A nanobody against a DUF4440 domain-containing protein

The surface this nanobody covers, on a DUF4440 domain-containing protein from Sphingobacteriaceae, is a stretch of β-strands bordered by helices and loops. It is rich in aromatic and aliphatic side chains, with some acidic ones on the helical side.

Target sequence: MESEILKLEAQLIAAILSSDVKVLDQLLHDELIFVNHLGMVLSKKEDLAPHISGDLKITELAVLNQQLHLFGDTCAVVVSKNIRGIYLDQPFENGVKFTRIWKLFNEHWKVIAASSVSC

Starting nanobody: QVQLQESGGGLVMTGGSLRLSCAVSGRTSSIKLAAWFRQAPGKEREFVSGMSWDSDRTYSADSVKDRFTISRDKTKNTVYLQMNSLKPEDTAVYYCAASRGIGLGYFYNPLGSFYWGQGTQVTVSS

The two are predicted to dock like this:
């Protein structure tokens, strides 16, 4: 169970780095609720939009710290990352701490909620 | 190019109201987000409220969401911030901003990706 979530987290990171919208669409629940570091509440479609348009290019995504808490069919992940990229032609680099909630649906884990803070 | 010009700032008493205006000109067809930010002396510029240009969906920081309302007049290309129940901690320079993108889900929305106005001072006194 924990090793499965670690693999899914690695797949998510790889998909973000490559802007693989097909994999992101499979890993994120259609009713995902995401609260970003500005306090904006975003849907799955809004979260995917910068990848789809090509406005966002993540060039580095380094996991600094990761904790998993498994509760049967639900897993809470707290992960600290350093992220570099380009958004709308502007370079950026941020430390970010995420909380993600994975839930098991018919043998497929999906992210149902997430939040981020700058750190 | 997009140009933004704020107006409507000034001195107001605690509990009072003020409406900020932002005239938007230039190549407005590329805009996806209009927003208000503010910056108090010695502090980082912070998000106040924003509006999706295409859907008119609005976003507000928790500290202002029941007191401040963003809106716009499409015929005048003007964005507004109605500020009610003002408090001394609302004292800041208020900036109108526009972006070609809604923002980043998991990631950073760089301030350099916005077009910025000059700012207008709001001072809330007792």

None of these binders has been made or assayed, so every structure and every effect on binding is a computed prediction. Numbering runs sequentially along each chain and follows no antibody scheme.

At the start, CDR3 supplies most of the interface, lying against target Y87, L88 and F92 and reaching across to F34 and F98. CDR2 meets target M40, V41 and E46, while framework F47 rests on target L38. Each design is built on the best one so far, which I call the template.

Following S99L/Y108I, both in CDR3, the complex is predicted to be less stable. In the template, S99 only grazes target L88, while Y108 lies against target F92 and N94. The variant cannot be placed reliably, so there are no new contacts to read, and neither replacement can be blamed alone.

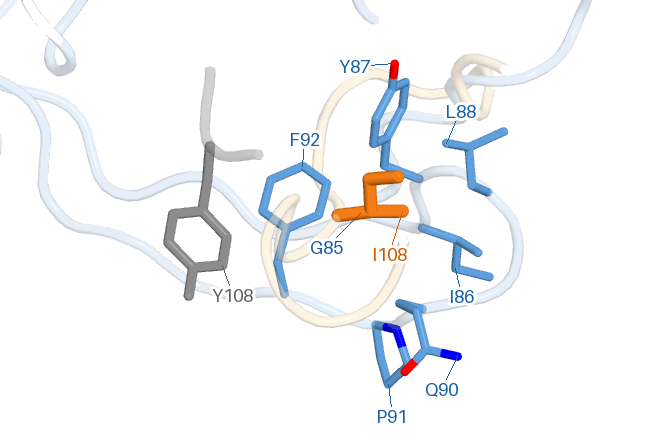
Y108I overlaid on the template's pose near target Y87, Q90 and F92, with the old side chain gray, the new one orange and target residues blue. These views use one predicted model apiece and draw its polar contacts as dashes; the description keeps to bonds found in a majority of the models.

Should Y106R be adopted, the target is expected to be held more weakly. This CDR3 tyrosine sits against target F34 and F98. The arginine variant finds no convincing pose, plausibly because a charged group is a poor partner for two phenyl rings.

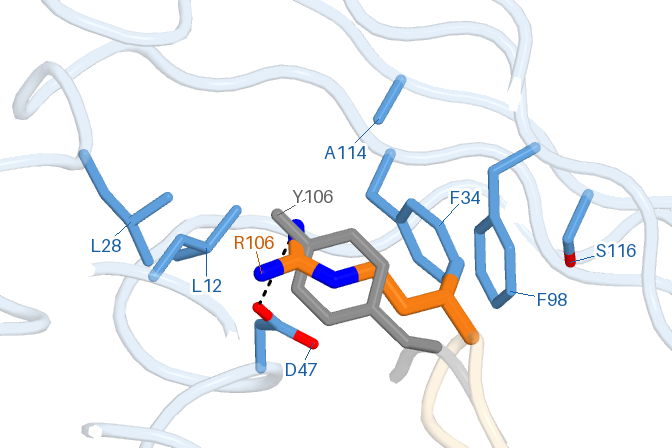
Y106R with target F34, D47 and F98.

Predicted affinity for the Y108W variant stays about the same. The indole keeps target N94 and trades F92 for H37 and S118. Elsewhere, binder Y59 moves its hydrogen bond from target E46 to the V41 backbone, and binder N109 leaves target Y87. Gains and losses seem to cancel, and the template stands.

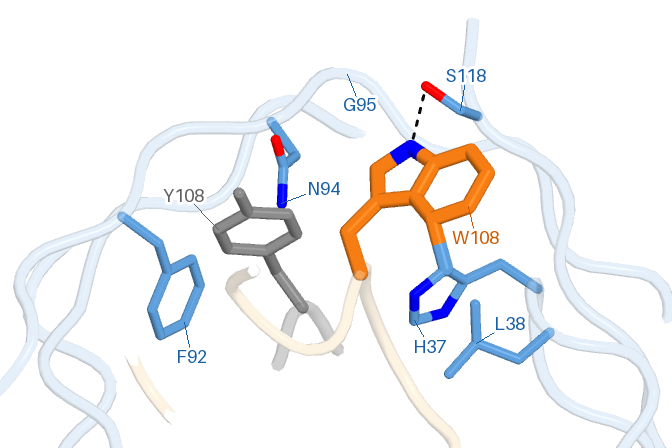
Y108W among target H37, F92, N94 and S118.

The Y59I design, changed in CDR2, is modelled to bind less strongly than the template. Y59 leans on target M40 and hydrogen-bonds to E46. Isoleucine has neither the ring nor the hydroxyl, and without a dependable pose this design cannot tell us which matters.

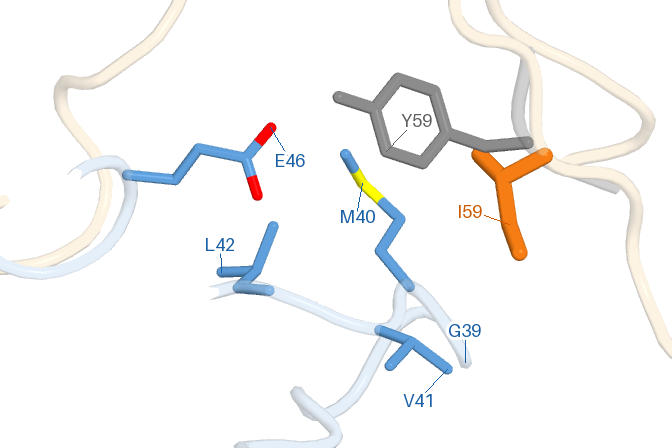
Y59I overlaid on the template's pose, beside target M40, V41 and E46.

Given L104I in CDR3, computed binding drops. The leucine touches target L56 and Y87, and its backbone hydrogen-bonds to target N36. Isoleucine is similarly hydrophobic but branches closer to the main chain. Its placement is uncertain, and the contacts do not explain the cost of so modest a change.

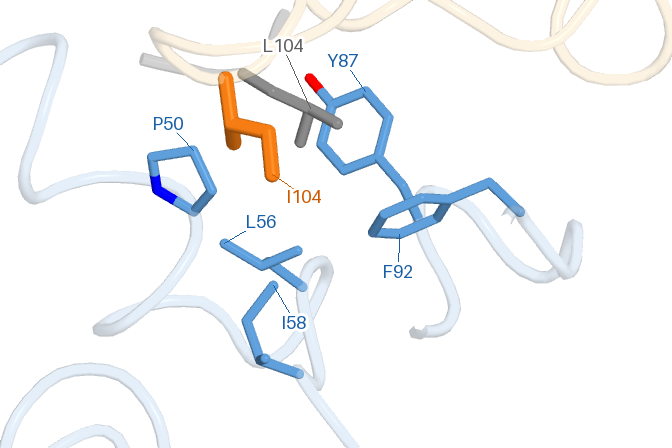
L104I with target P50, L56 and Y87.

G101P yields a binder predicted to grip the target less firmly. G101 only brushes target Y87 and L88, so there is little direct contact to lose. No clear pose emerges, and I suspect that proline restricts a backbone conformation CDR3 needs.

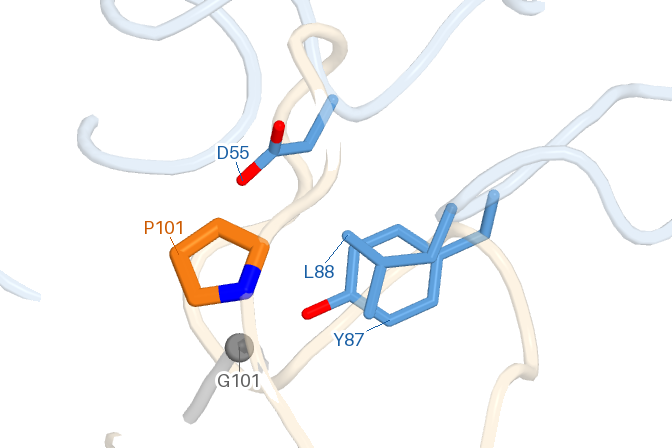
G101P overlaid on the template's pose, near target D55, Y87 and L88.

Following F107Q/Y108L, the modelled complex is less stable. F107 sits among target L56, I58, I83 and F92, with its neighbour Y108 on target F92 and N94. A polar amide in that hydrophobic patch is a likely liability, but two rings go at once and the new arrangement is unresolved.

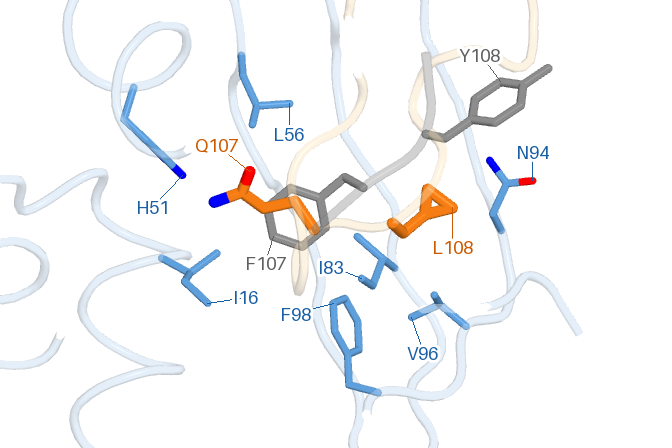
F107Q/Y108L with target L56, I83, N94 and F98.

With G103R in CDR3, the prediction is that the target will be held more weakly. G103 hydrogen-bonds to target Y87 through its backbone. Such a close approach may leave no room for a long side chain, though the variant gives no trustworthy geometry to check.

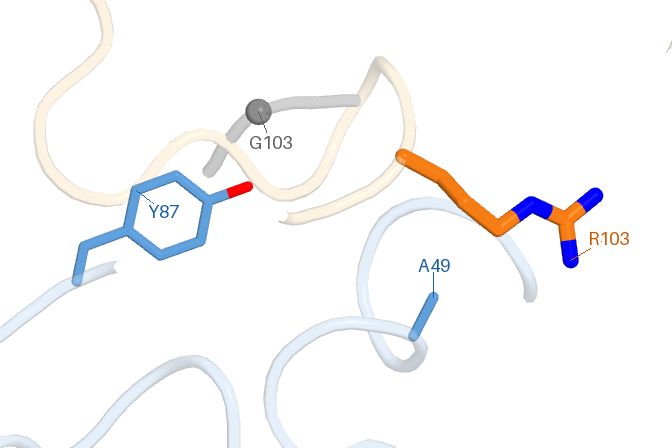
G103R overlaid on the template's pose, with target A49 and Y87.

Predicted affinity for the S113R variant goes down. This serine, late in CDR3, rests against target L88. A bulky cation may sit badly beside that leucine, but where the arginine would lie is unclear.

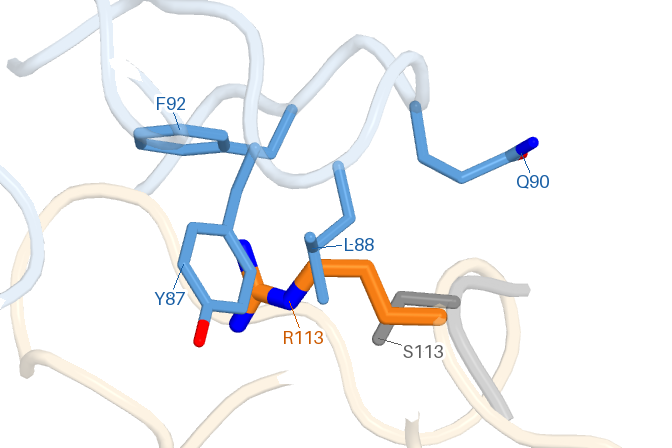
S113R overlaid on the template's pose, near target Y87, L88 and Q90.

The Y108Q/S113Y design is computed to bind less strongly than the template. It removes the ring that meets target F92 and N94 and adds one where serine meets target L88. There is no settled pose, and the two effects cannot be separated. The starting nanobody remains the template.

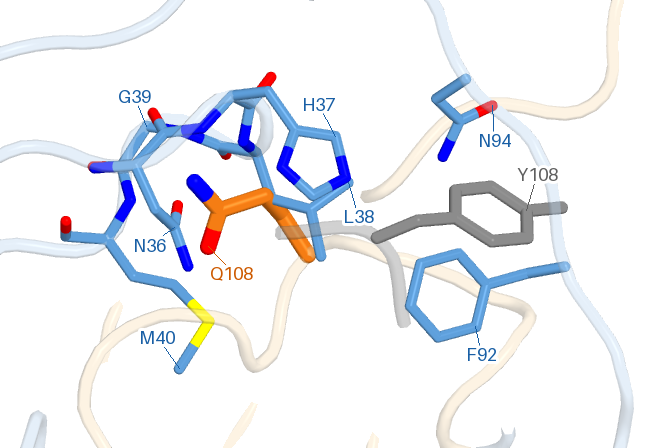
Y108Q overlaid on the template's pose, with target H37, F92 and N94.

Given L104T/Y108I, predicted binding rises, and this design becomes the template. T104 gives up the leucine's contacts with target N36, L56 and Y87 and lies against P50 on a helix. I108 leaves target F92, fits against H37, N94 and S118, and makes a backbone hydrogen bond to N94.

The changes spread along CDR3. Binder I102 now meets target M40, the G105 backbone bonds to target S116, and Y106 bonds to target D47. In return, binder Y59 and R100 lose their hydrogen bonds to target E46 and L88 respectively, and F107 leaves target I83. I read this as the loop reseating itself. The credit belongs to the pair, since L104T was not tried alone and Y108I fared worse alongside S99L.

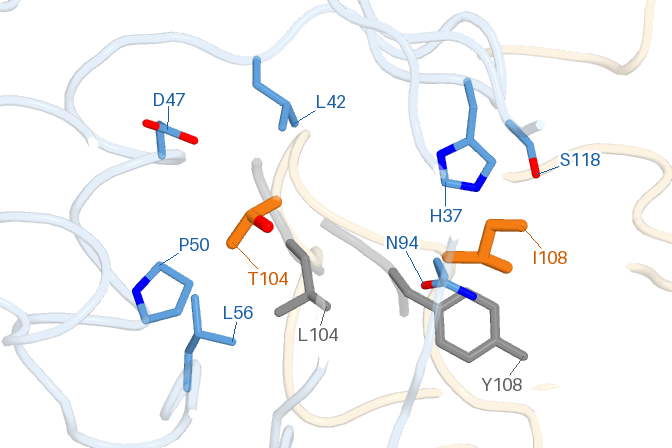
L104T/Y108I with target H37, P50, N94 and S118.

Y59R yields a binder expected to grip the target far less firmly. In this template Y59 lies over target G39 and M40. The variant has no reliable pose, but taken with Y59I it suggests that this patch prefers an aromatic ring to a branched or charged chain.

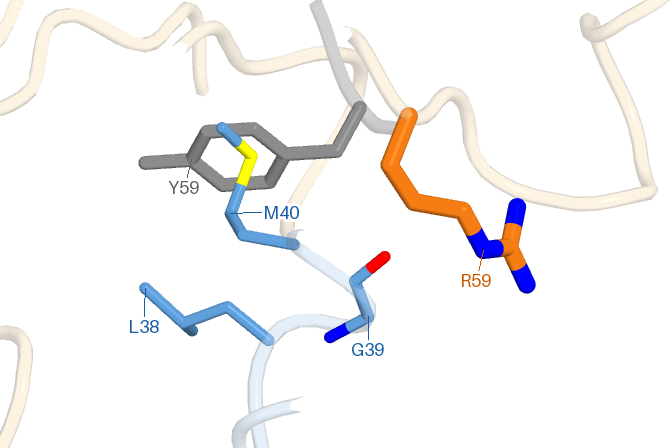
Y59R beside target L38, G39 and M40.

Following G105Y, the complex is predicted to be more stable, and the replacement is carried forward. Glycine offers only its backbone hydrogen bond to target S116. Tyrosine keeps that bond, sets its ring against target F34, D47, F98 and A114, and hydrogen-bonds to the target's R100. It appears to fill a vacant, largely hydrophobic space that also offers a polar partner. Nearby, binder T104 gains contact with target D47, while Y106 loses its bond to that residue.

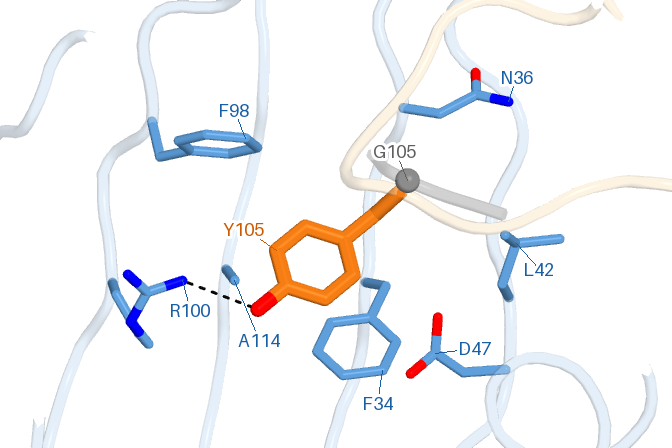
G105Y among target F34, D47, F98, R100 and A114.

Should Y59F be adopted, the target is expected to be held more tightly, so it joins the template. Phenylalanine retains target G39 and M40 and adds L38. The tyrosine's bond to target E46 has already gone in this background, so its hydroxyl is probably dispensable, and a plain ring suits the nonpolar surroundings.

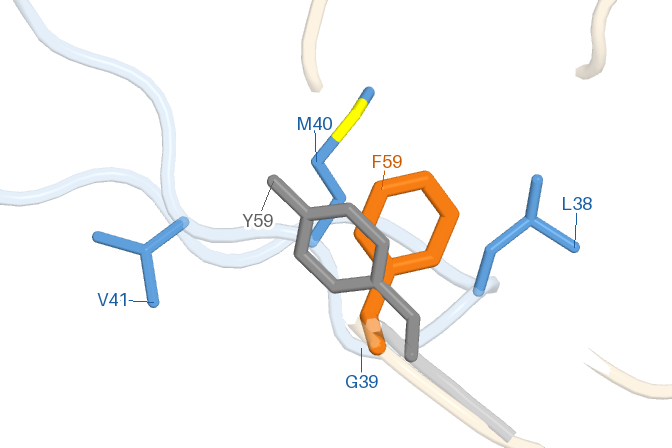
Y59F beside target L38, G39, M40 and V41.

Predicted affinity for the S52F variant is essentially unchanged. This CDR2 serine scarcely reaches target E46, whereas phenylalanine lies on target M40 and L42. However, binder I102 comes off target M40 and T104 off target D47, which may offset the new packing. The template keeps its serine.

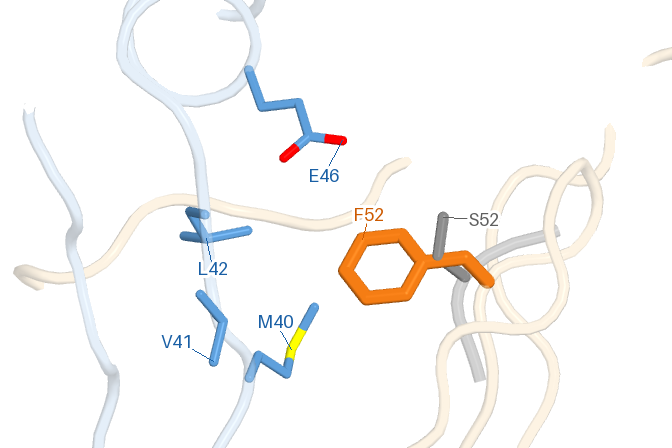
S52F with target M40, L42 and E46.

The R100Q/G103Y design is modelled to bind far less strongly than the template. Binder R100 rests on target L88, and the G103 backbone bonds to target Y87. The variant cannot be positioned with confidence. Crowding at 103 would agree with G103R, but losing the arginine may contribute too.

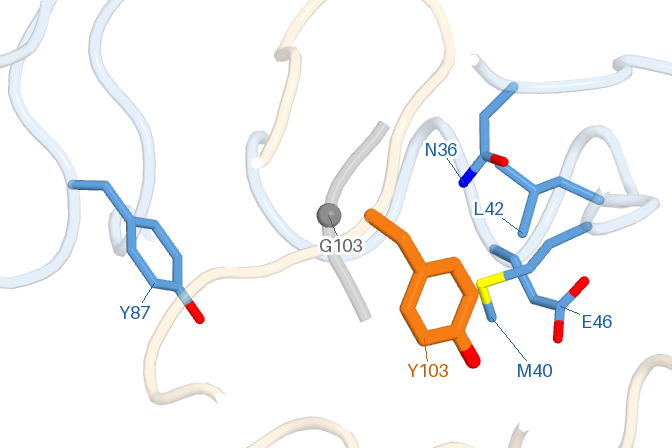
G103Y with target N36, M40, L42 and Y87.

Given S52F/N109Q, computed binding rises, and both replacements are kept. F52 again exchanges a marginal contact with target E46 for packing on M40 and L42. In CDR3, N109 only skims target H37 and Y87, while glutamine, one methylene longer, settles against Y87. Since S52F alone is neutral on the same template, N109Q seems to make the difference, though it may need F52 to do so.

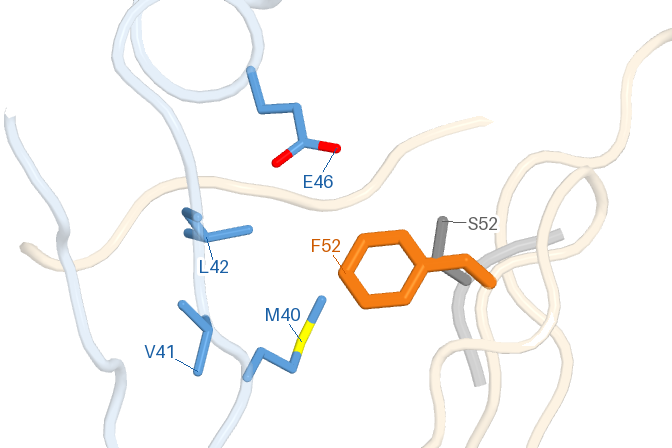
S52F beside target M40, V41, L42 and E46.

This last design is the best of the run. It carries S52F/Y59F/L104T/G105Y/Y108I/N109Q, has a confidently modelled interface, and is predicted to bind far better than the starting nanobody.

Final nanobody: QVQLQESGGGLVMTGGSLRLSCAVSGRTSSIKLAAWFRQAPGKEREFVSGMFWDSDRTFSADSVKDRFTISRDKTKNTVYLQMNSLKPEDTAVYYCAASRGIGTYYFIQPLGSFYWGQGTQVTVSS

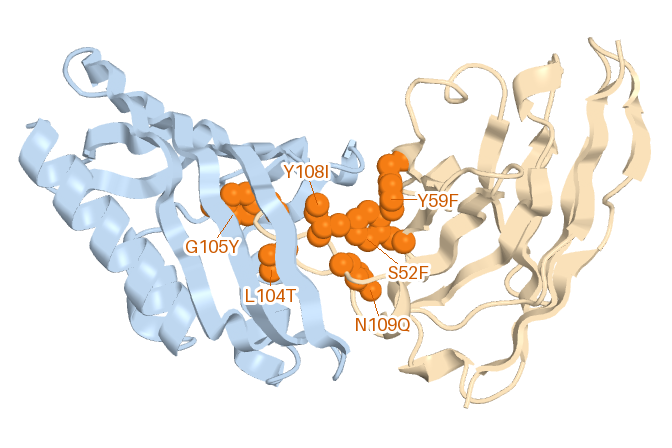
The whole final complex, with the target pale blue, the binder pale orange and the side chains that differ from the start as orange spheres.

What the predictions favor against this target is an aromatic core in CDR3. Y105 covers target F34, F98 and A114 while bonding to target R100 and S116. Y106 lies on target I16, L56, I58 and F98 and bonds to H51, and F107 meets target L56, Y87 and F92. On either side, the favored pairing is a small threonine at 104, against target D47 and P50, with isoleucine at 108, against target H37, N94 and S118. Binder Q109 and P110 add packing on target Y87.

The second anchor is the target stretch from L38 to L42, where the models prefer an aromatic ring at binder 59, with phenylalanine the best tried. Binder L33, F47 and F52 share that hydrophobic patch, and R57 adds a hydrogen bond to the target V41 backbone and a salt bridge to E46.

The predictions argue against arginine at binder 59, 103, 106 or 113, isoleucine at 59 or 104, and removing the rings at 107 and 108 together. They also favor leaving glycine at 101 and 103, next to target Y87, and putting the added bulk at 105, where the target appears to have room for it.